# A helical minibinder against Spo0M

The starting design is a 68-residue minibinder of three helices, modelled against the sporulation-control protein Spo0M from Bacillaceae. It sits around the target's N-terminal helix and reaches onto neighbouring loops and strands. Every complex here is a computed model, and every outcome is a prediction rather than a measurement.

Target sequence: MIKKMMSLLKIGSPRVDLVLKKHKLKRGESVTGAFYIEGGWVKQNIRRLECDLVKVFQGEVVETVDAVTTILMSHDIDAEGKTEFPFSYQLPVHLEPTNDFITYRLNTRLILEDDMNTFDHDEIVILKQKQKVKK

Starting binder: NSAAQRRYLRKIIRALLKKMSFAKALEVLYRALAKVAEREGYTDEEVKEIMAEIREEAEKVKAELEAQ

This is the structural model for those sequences.
Amino acid sequence: MIKKMMSLLKIGSPRVDLVLKKHKLKRGESVTGAFYIEGGWVKQNIRRLECDLVKVFQGEVVETVDAVTTILMSHDIDAEGKTEFPFSYQLPVHLEPTNDFITYRLNTRLILEDDMNTFDHDEIVILKQKQKVKK
Amino acid sequence: NSAAQRRYLRKIIRALLKKMSFAKALEVLYRALAKVAEREGYTDEEVKEIMAEIREEAEKVKAELEAQ
């Protein structure tokens, strides 16, 4: 009952989507884009938005690399309303590049009232940097 | 958390009842339930139980609003 009620309530809840300008990035590069938030059935208060960078090894999250941003909102969003917040985050300079075993993901959460949360996930690719050999 | 979920449900119902009739509010909720039930594979008995819970909470909220 409770789990099935949660599925129903999520359909009528505000949604978040992080849209990045690009998904293939160098370590130390600034990742840019925007969060897009769309309201649900009724006007609701959004307490905050959280975004974390996580490291995924062989399909399992093994590390929260960084708490990328937290936006303390106390922001009312109207039914079916739309709002956006700019996103910018400088990647750590010492990240391991993406490979066959390691991937990275930005996990976004909208924190609503009464412990309701909605989620978005975005994979990014950390490019290898070749060391240029000089003569 | 059952208590937090019921509070959230009641907030949704309260907001719907401020802008539409009781019958219309139930219709919105029941249509959404039907979509979720089809997608998630709920049994007819599970759907009936959830519908009854939604109606019970909606009647409580309606009574609260009428008492104000």

On binder helix 1, Gln5 and Leu9 face the target's hydrophobic N-terminal helix, Tyr8 hydrogen-bonds to target Ser13 and Gln44, and Arg7 and Lys11 engage the acidic patch at target Glu113 and Asp114. Further along, binder Ala15 and Leu16 meet target Val42. Helix 2 cradles target Trp41 with Val28, Leu29 and Ala32, while helix 3 runs past target Met1, Lys4 and Met5.

Each trial modifies the best design so far, called the reference, and is compared with it.

## Trial 1: Ile54Glu

Ile54Glu seems to diminish predicted affinity, so the starting design remains the reference. Binder Ile54, on helix 3, only grazes target Met5 and Leu8, yet with glutamate there the binder cannot be placed reliably. A carboxylate is probably costly in such nonpolar surroundings.

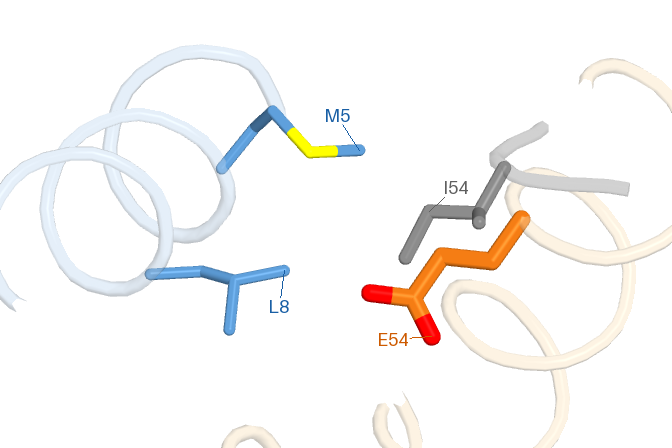
Ile54Glu beside target Met5 and Leu8, with the old side chain gray, the new one orange and target residues blue. Only one of the repeated predictions is pictured each time, with dashes for its possible hydrogen bonds; the description keeps to bonds found in a majority of the models.

## Trial 2: Ala4Arg + Ala15Gly

Relative to the reference, Ala4Arg + Ala15Gly is predicted to make a better binder, and both helix 1 replacements are carried forward. Binder Ala4 only brushes target Asp114 and Asp115, whereas arginine lies against Asp115, bringing positive charge to an acidic loop. Gly15 gives up most of alanine's contact with target Val42, and binder Ala32 gains target Ile11. Charge complementarity or a subtle reseating could explain the gain, but the trial does not separate them.

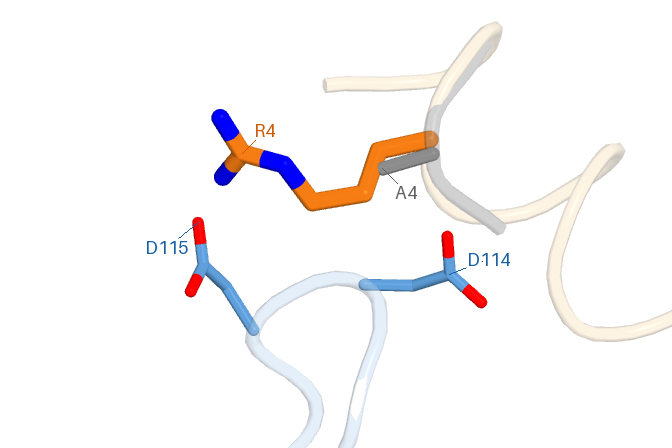
Ala4Arg with target Asp114 and Asp115.

## Trial 3: Tyr8Asn + Leu9Asp + Ile50Val

The modelled interface after Tyr8Asn + Leu9Asp + Ile50Val is plausibly far less stable, with no dependable binding mode, and the set is dropped. In the reference, binder Tyr8 combines its hydrogen bonds with packing against target Leu9, Gln44 and Met116. Binder Leu9 covers target Met5 and Leu9, and binder Ile50 meets target Met1 and Lys4. Shortening side chains while putting a charge against a hydrophobic surface probably undermines the centre of the site.

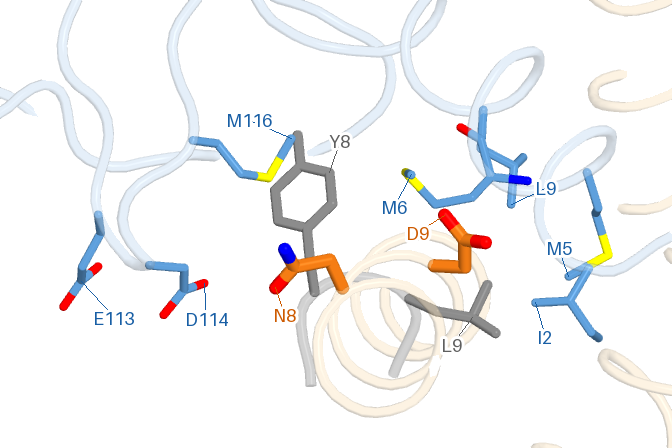
Tyr8Asn and Leu9Asp with target residues including Met5, Leu9, Asp114 and Met116.

## Trial 4: Glu49Phe + Ile54Arg

The computed verdict on Glu49Phe + Ile54Arg is strongly detrimental, and the reference stands. Binder Glu49 normally rests on target Met1, with binder Ile54 just reaching target Met5 and Leu8; the variant has no trustworthy placement. This fits the idea that position 54 dislikes charge of either sign, although the phenylalanine may contribute.

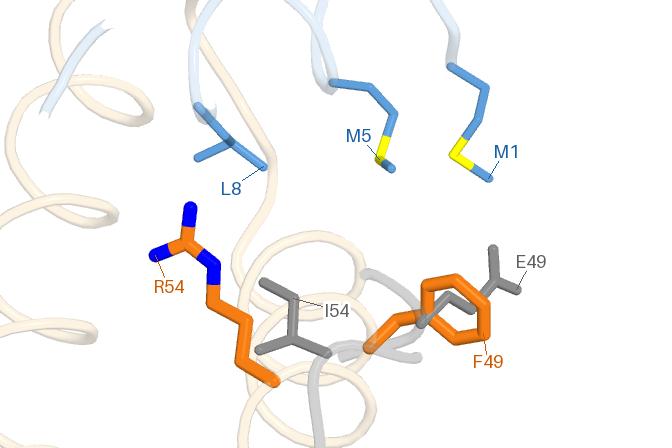
Ile54Arg and Glu49Phe with target Met1, Met5 and Leu8.

## Trial 5: Arg4Ala + Ala34Leu + Ala63Arg

Versus the reference, the Arg4Ala + Ala34Leu + Ala63Arg variant is predicted to bind about equally well, and it is not adopted. Alanine at binder position 4 still contacts target Asp115, while binder positions 34 and 63 make no lasting target contact before or after. Arg4 therefore looks dispensable, hinting that Gly15 matters in trial 2, unless the other replacements here mask a loss.

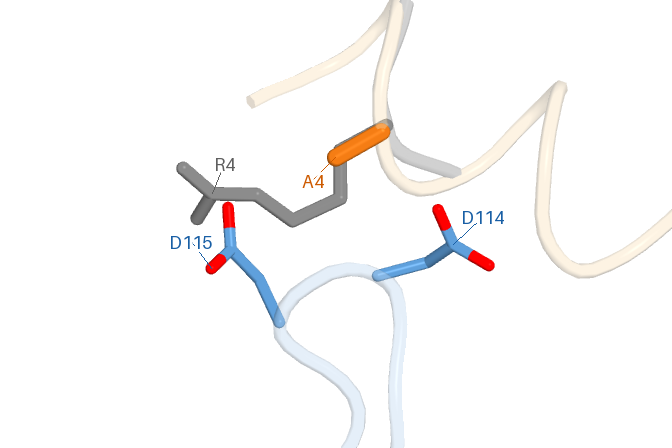
Arg4Ala with target Asp114 and Asp115.

## Trial 6: Leu29Gln + Tyr42Gln + Glu53Asn

Leu29Gln + Tyr42Gln + Glu53Asn seems to lower computed affinity and is set aside. The glutamines keep their predecessors' partners, target Trp41 and Lys4 respectively, but binder Asn53 lets go of target Met5. Contacts with target Ile2, Ile11 and Asp115 also disappear elsewhere. The amides may offer poorer packing surfaces, loosening the fit more widely.

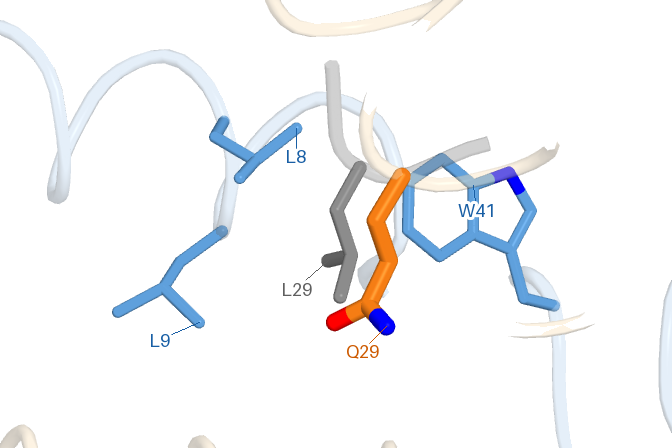
Leu29Gln with target Leu8, Leu9 and Trp41.

## Trial 7: Arg4Asn + Gly15Met

Relative to the reference, Arg4Asn + Gly15Met makes a far poorer predicted binder, with no reliable docking, and neither replacement is kept. The arginine that lies against target Asp115 is gone, and a long side chain appears where glycine skims target Val42. Since losing Arg4 is tolerated in trial 5, crowding at position 15 is the likelier cause, though asparagine is also a poor helix former.

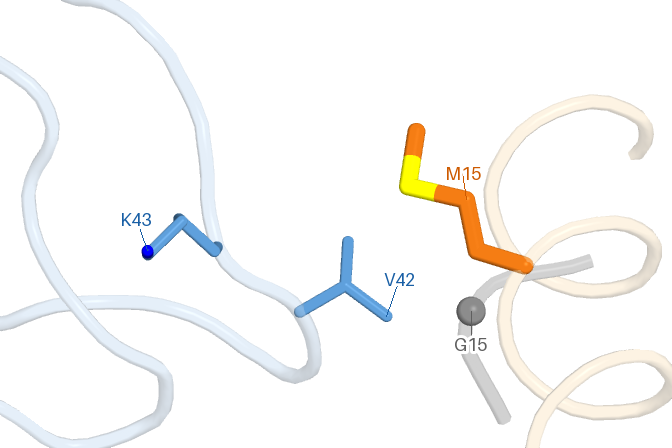
Gly15Met with target Val42 and Lys43.

## Trial 8: Leu9Val + Arg39Leu + Tyr42Asp

After Leu9Val + Arg39Leu + Tyr42Asp, the modelled interface is plausibly less stable, so the reference is unchanged. Binder Val9 still reaches target Met5 and Leu9, and position 39 stays off the interface. Binder Asp42 replaces tyrosine's packing against target Lys4 with a salt bridge, and binder Glu40 pairs with that lysine too. However, binder Glu46 loses its own bridge to it, while binder Glu49 and Glu53 leave target Met1 and Met5. The new ion pairs seem to come at the expense of helix 3.

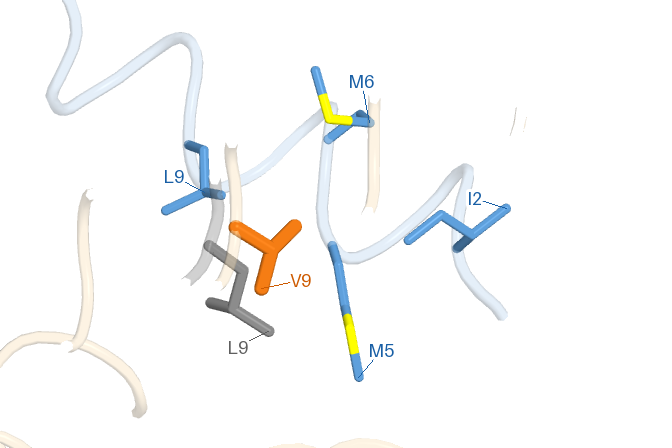
Leu9Val with target Ile2, Met5, Met6 and Leu9.

## Trial 9: Arg7His + Leu16Trp

For Arg7His + Leu16Trp, the predicted verdict is strongly detrimental, and the pair is discarded. In the reference, binder Arg7 forms a salt bridge with target Asp114, and binder Leu16 nestles against target Trp41 and Val42. The variant yields no convincing complex to inspect. Histidine, shorter and mostly neutral, probably cannot sustain the bridge, and tryptophan may be too large for leucine's space.

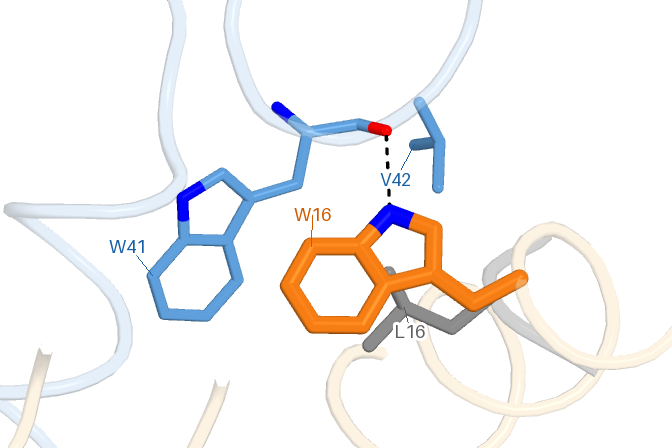
Leu16Trp with target Trp41 and Val42.

## Trial 10: Val28Ala

Versus the reference, the Val28Ala variant is expected to be the weaker binder, so valine stays. Binder Val28 supports target Trp41 from helix 2, and alanine no longer holds that contact. Binder Ala32 and Val36 also lose target Ile11 and Ser7 respectively, and added helix 3 contacts do not compensate. This lone replacement suggests that nonpolar bulk beside the target's indole ring matters.

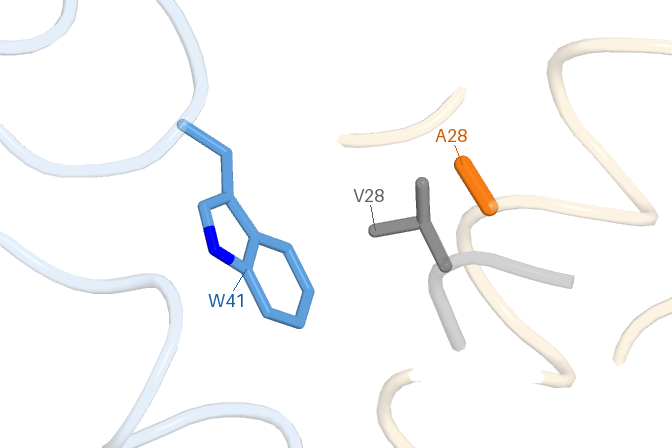
Val28Ala with target Trp41.

## Trial 11: Gln5Leu

Gln5Leu seems to enhance predicted affinity greatly, and the variant becomes the reference. Binder Gln5 lies against target Ile2 and Met6; leucine keeps both and adds target Met5, onto which binder Ile50 and Ile54 also settle. This face of the target helix is hydrophobic, so leucine probably covers it without the cost of stripping water from an amide.

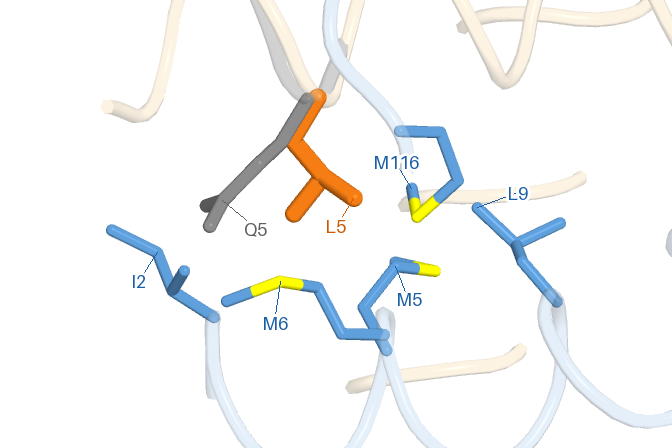
Gln5Leu with target Ile2, Met5, Met6, Leu9 and Met116.

## Trial 12: Lys11Glu + Gly15Tyr + Val36Ala

Relative to the reference, Lys11Glu + Gly15Tyr + Val36Ala is computed to make a much poorer binder, whose position is uncertain, and it goes no further. Glutamate puts like charge where binder Lys11 bridges to target Glu113 and Asp114. Tyrosine adds bulk near target Val42, and alanine trims the valine that covers target Ser7, Leu8 and Ile11. Any of these could account for the loss.

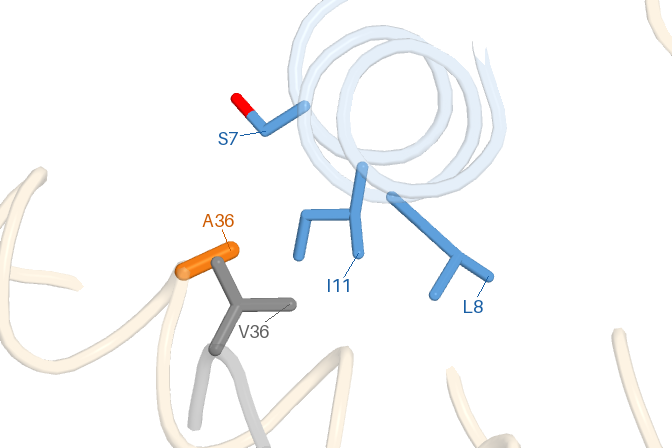
Val36Ala with target Ser7, Leu8 and Ile11.

## Trial 13: Leu5Ala

The modelled interface after Leu5Ala is plausibly as stable as before, and the reference keeps leucine. Alanine retains target Met6 but loses target Ile2 and Met5, while binder Ser2 picks up Ile2 and binder Arg4 meets target Asp114. The gain in trial 11 may therefore owe more to exchanging glutamine for a nonpolar, helix-friendly residue than to leucine's extra reach.

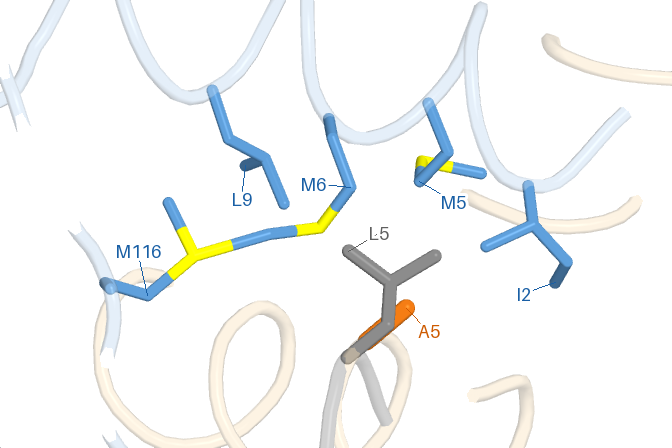
Leu5Ala with target Ile2, Met5, Met6, Leu9 and Met116.

## Trial 14: Leu5Phe + Glu46Asp

The computed verdict on Leu5Phe + Glu46Asp is detrimental, and neither is retained. Phenylalanine keeps leucine's partners and adds target Leu9, while binder Asp46 preserves the salt bridge to target Lys4. Elsewhere, though, binder Leu9, Leu33 and Ile50 lose target Met5, Leu8 and Lys4 respectively. The ring may wedge the surfaces apart, or the shorter acid may shift helix 3.

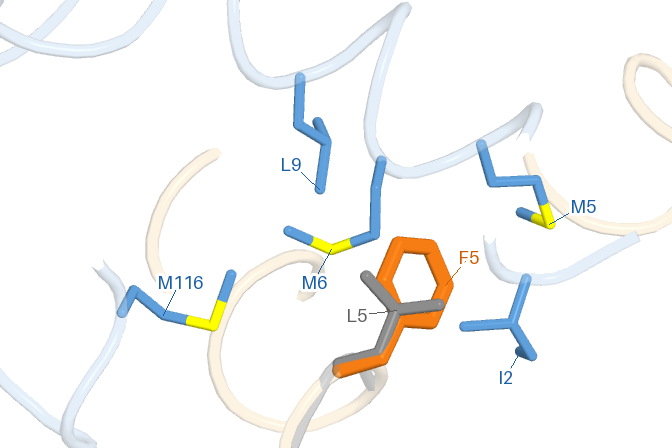
Leu5Phe with target Ile2, Met5, Met6, Leu9 and Met116.

## Trial 15: Leu29Phe + Arg31Gln + Glu57Gln

Versus the reference, the Leu29Phe + Arg31Gln + Glu57Gln variant is probably the stronger binder in the model, and all three are carried forward. Binder Phe29 contacts target Trp41 as leucine does, while positions 31 and 57 have no persistent target contact in either form. Binder Leu5 gains target Leu9 and binder Leu16 gains target Trp41, although binder Ile12, Ala32 and Val36 lose target Trp41, Ile11 and Ser7 respectively. Aromatic packing against the indole is an attractive explanation, but indirect effects of the glutamines cannot be excluded.

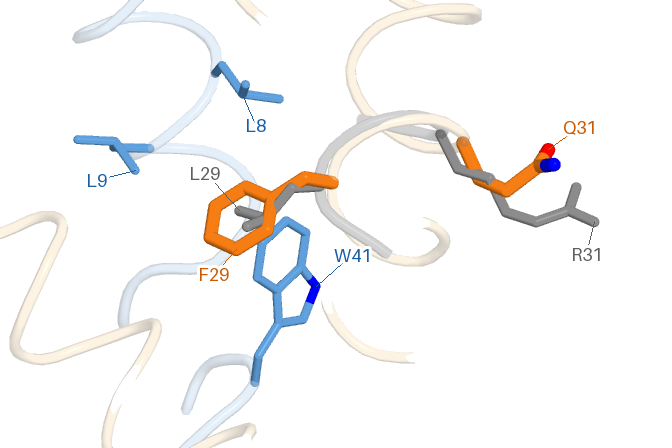
Leu29Phe and Arg31Gln with target Leu8, Leu9 and Trp41.

## Trial 16: Leu9Phe

Leu9Phe seems to diminish predicted affinity, so leucine remains. The ring keeps the same partners, target Met5 and Leu9, and binder Ala32 regains target Ile11. However, binder Leu5, Leu33 and Ile50 part from target Met5, Leu8 and Met1 respectively. The extra volume probably pushes neighbouring side chains off the target helix.

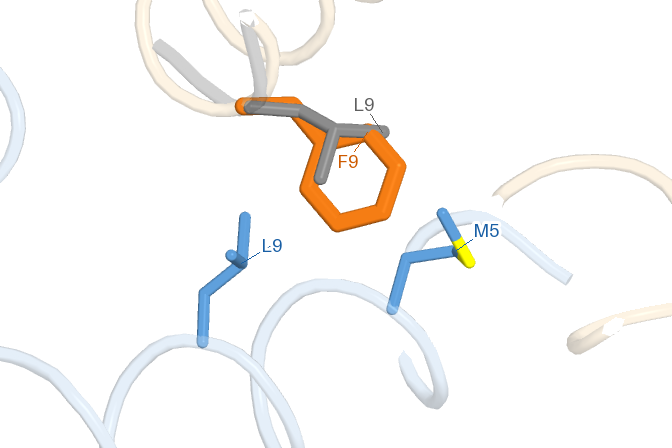
Leu9Phe with target Met5 and Leu9.

## The final design and what Spo0M wants

The best design is the one from trial 15, carrying Ala4Arg + Gln5Leu + Ala15Gly + Leu29Phe + Arg31Gln + Glu57Gln. It is predicted to bind far better than the start, with a confidently modelled interface.

Final binder: NSARLRRYLRKIIRGLLKKMSFAKALEVFYQALAKVAEREGYTDEEVKEIMAEIREQAEKVKAELEAQ

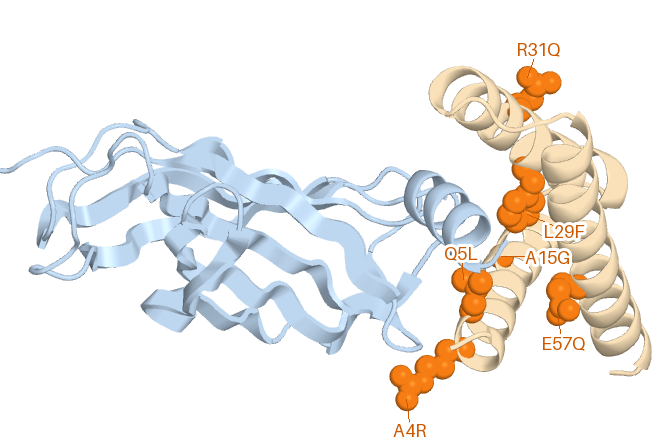
The whole final complex, with the target pale blue, the binder pale orange and side chains that differ from the start as orange spheres.

The predictions favor a close, aliphatic fit around the target's N-terminal helix, supplied by binder Leu5, Leu9, Leu33, Val36, Ile50 and Ile54. Position 5 offers the clearest gain, with leucine or alanine preferred to glutamine. Around target Trp41 they favor a hydrophobic cradle of binder Leu16, Val28, Phe29 and Ala32, with very little bulk at binder position 15 beside target Val42.

The favored designs also keep their polar anchors: binder Tyr8 hydrogen-bonded to target Ser13 and Gln44, basic residues at binder positions 7 and 11 facing target Glu113 and Asp114, and an acid at binder position 46 facing target Lys4. These are changed only in combination, so their individual worth is inferred. Binder Arg4 suits target Asp115 but appears optional.

The predictions argue against charge at binder position 54, phenylalanine at 9 and trimming Val28. Combined replacements also caution against large side chains at 15, aromatics at 5 or 16, and acids at 9 or 11. Overall, they favor side chains that match the local chemistry without displacing their neighbours from the target.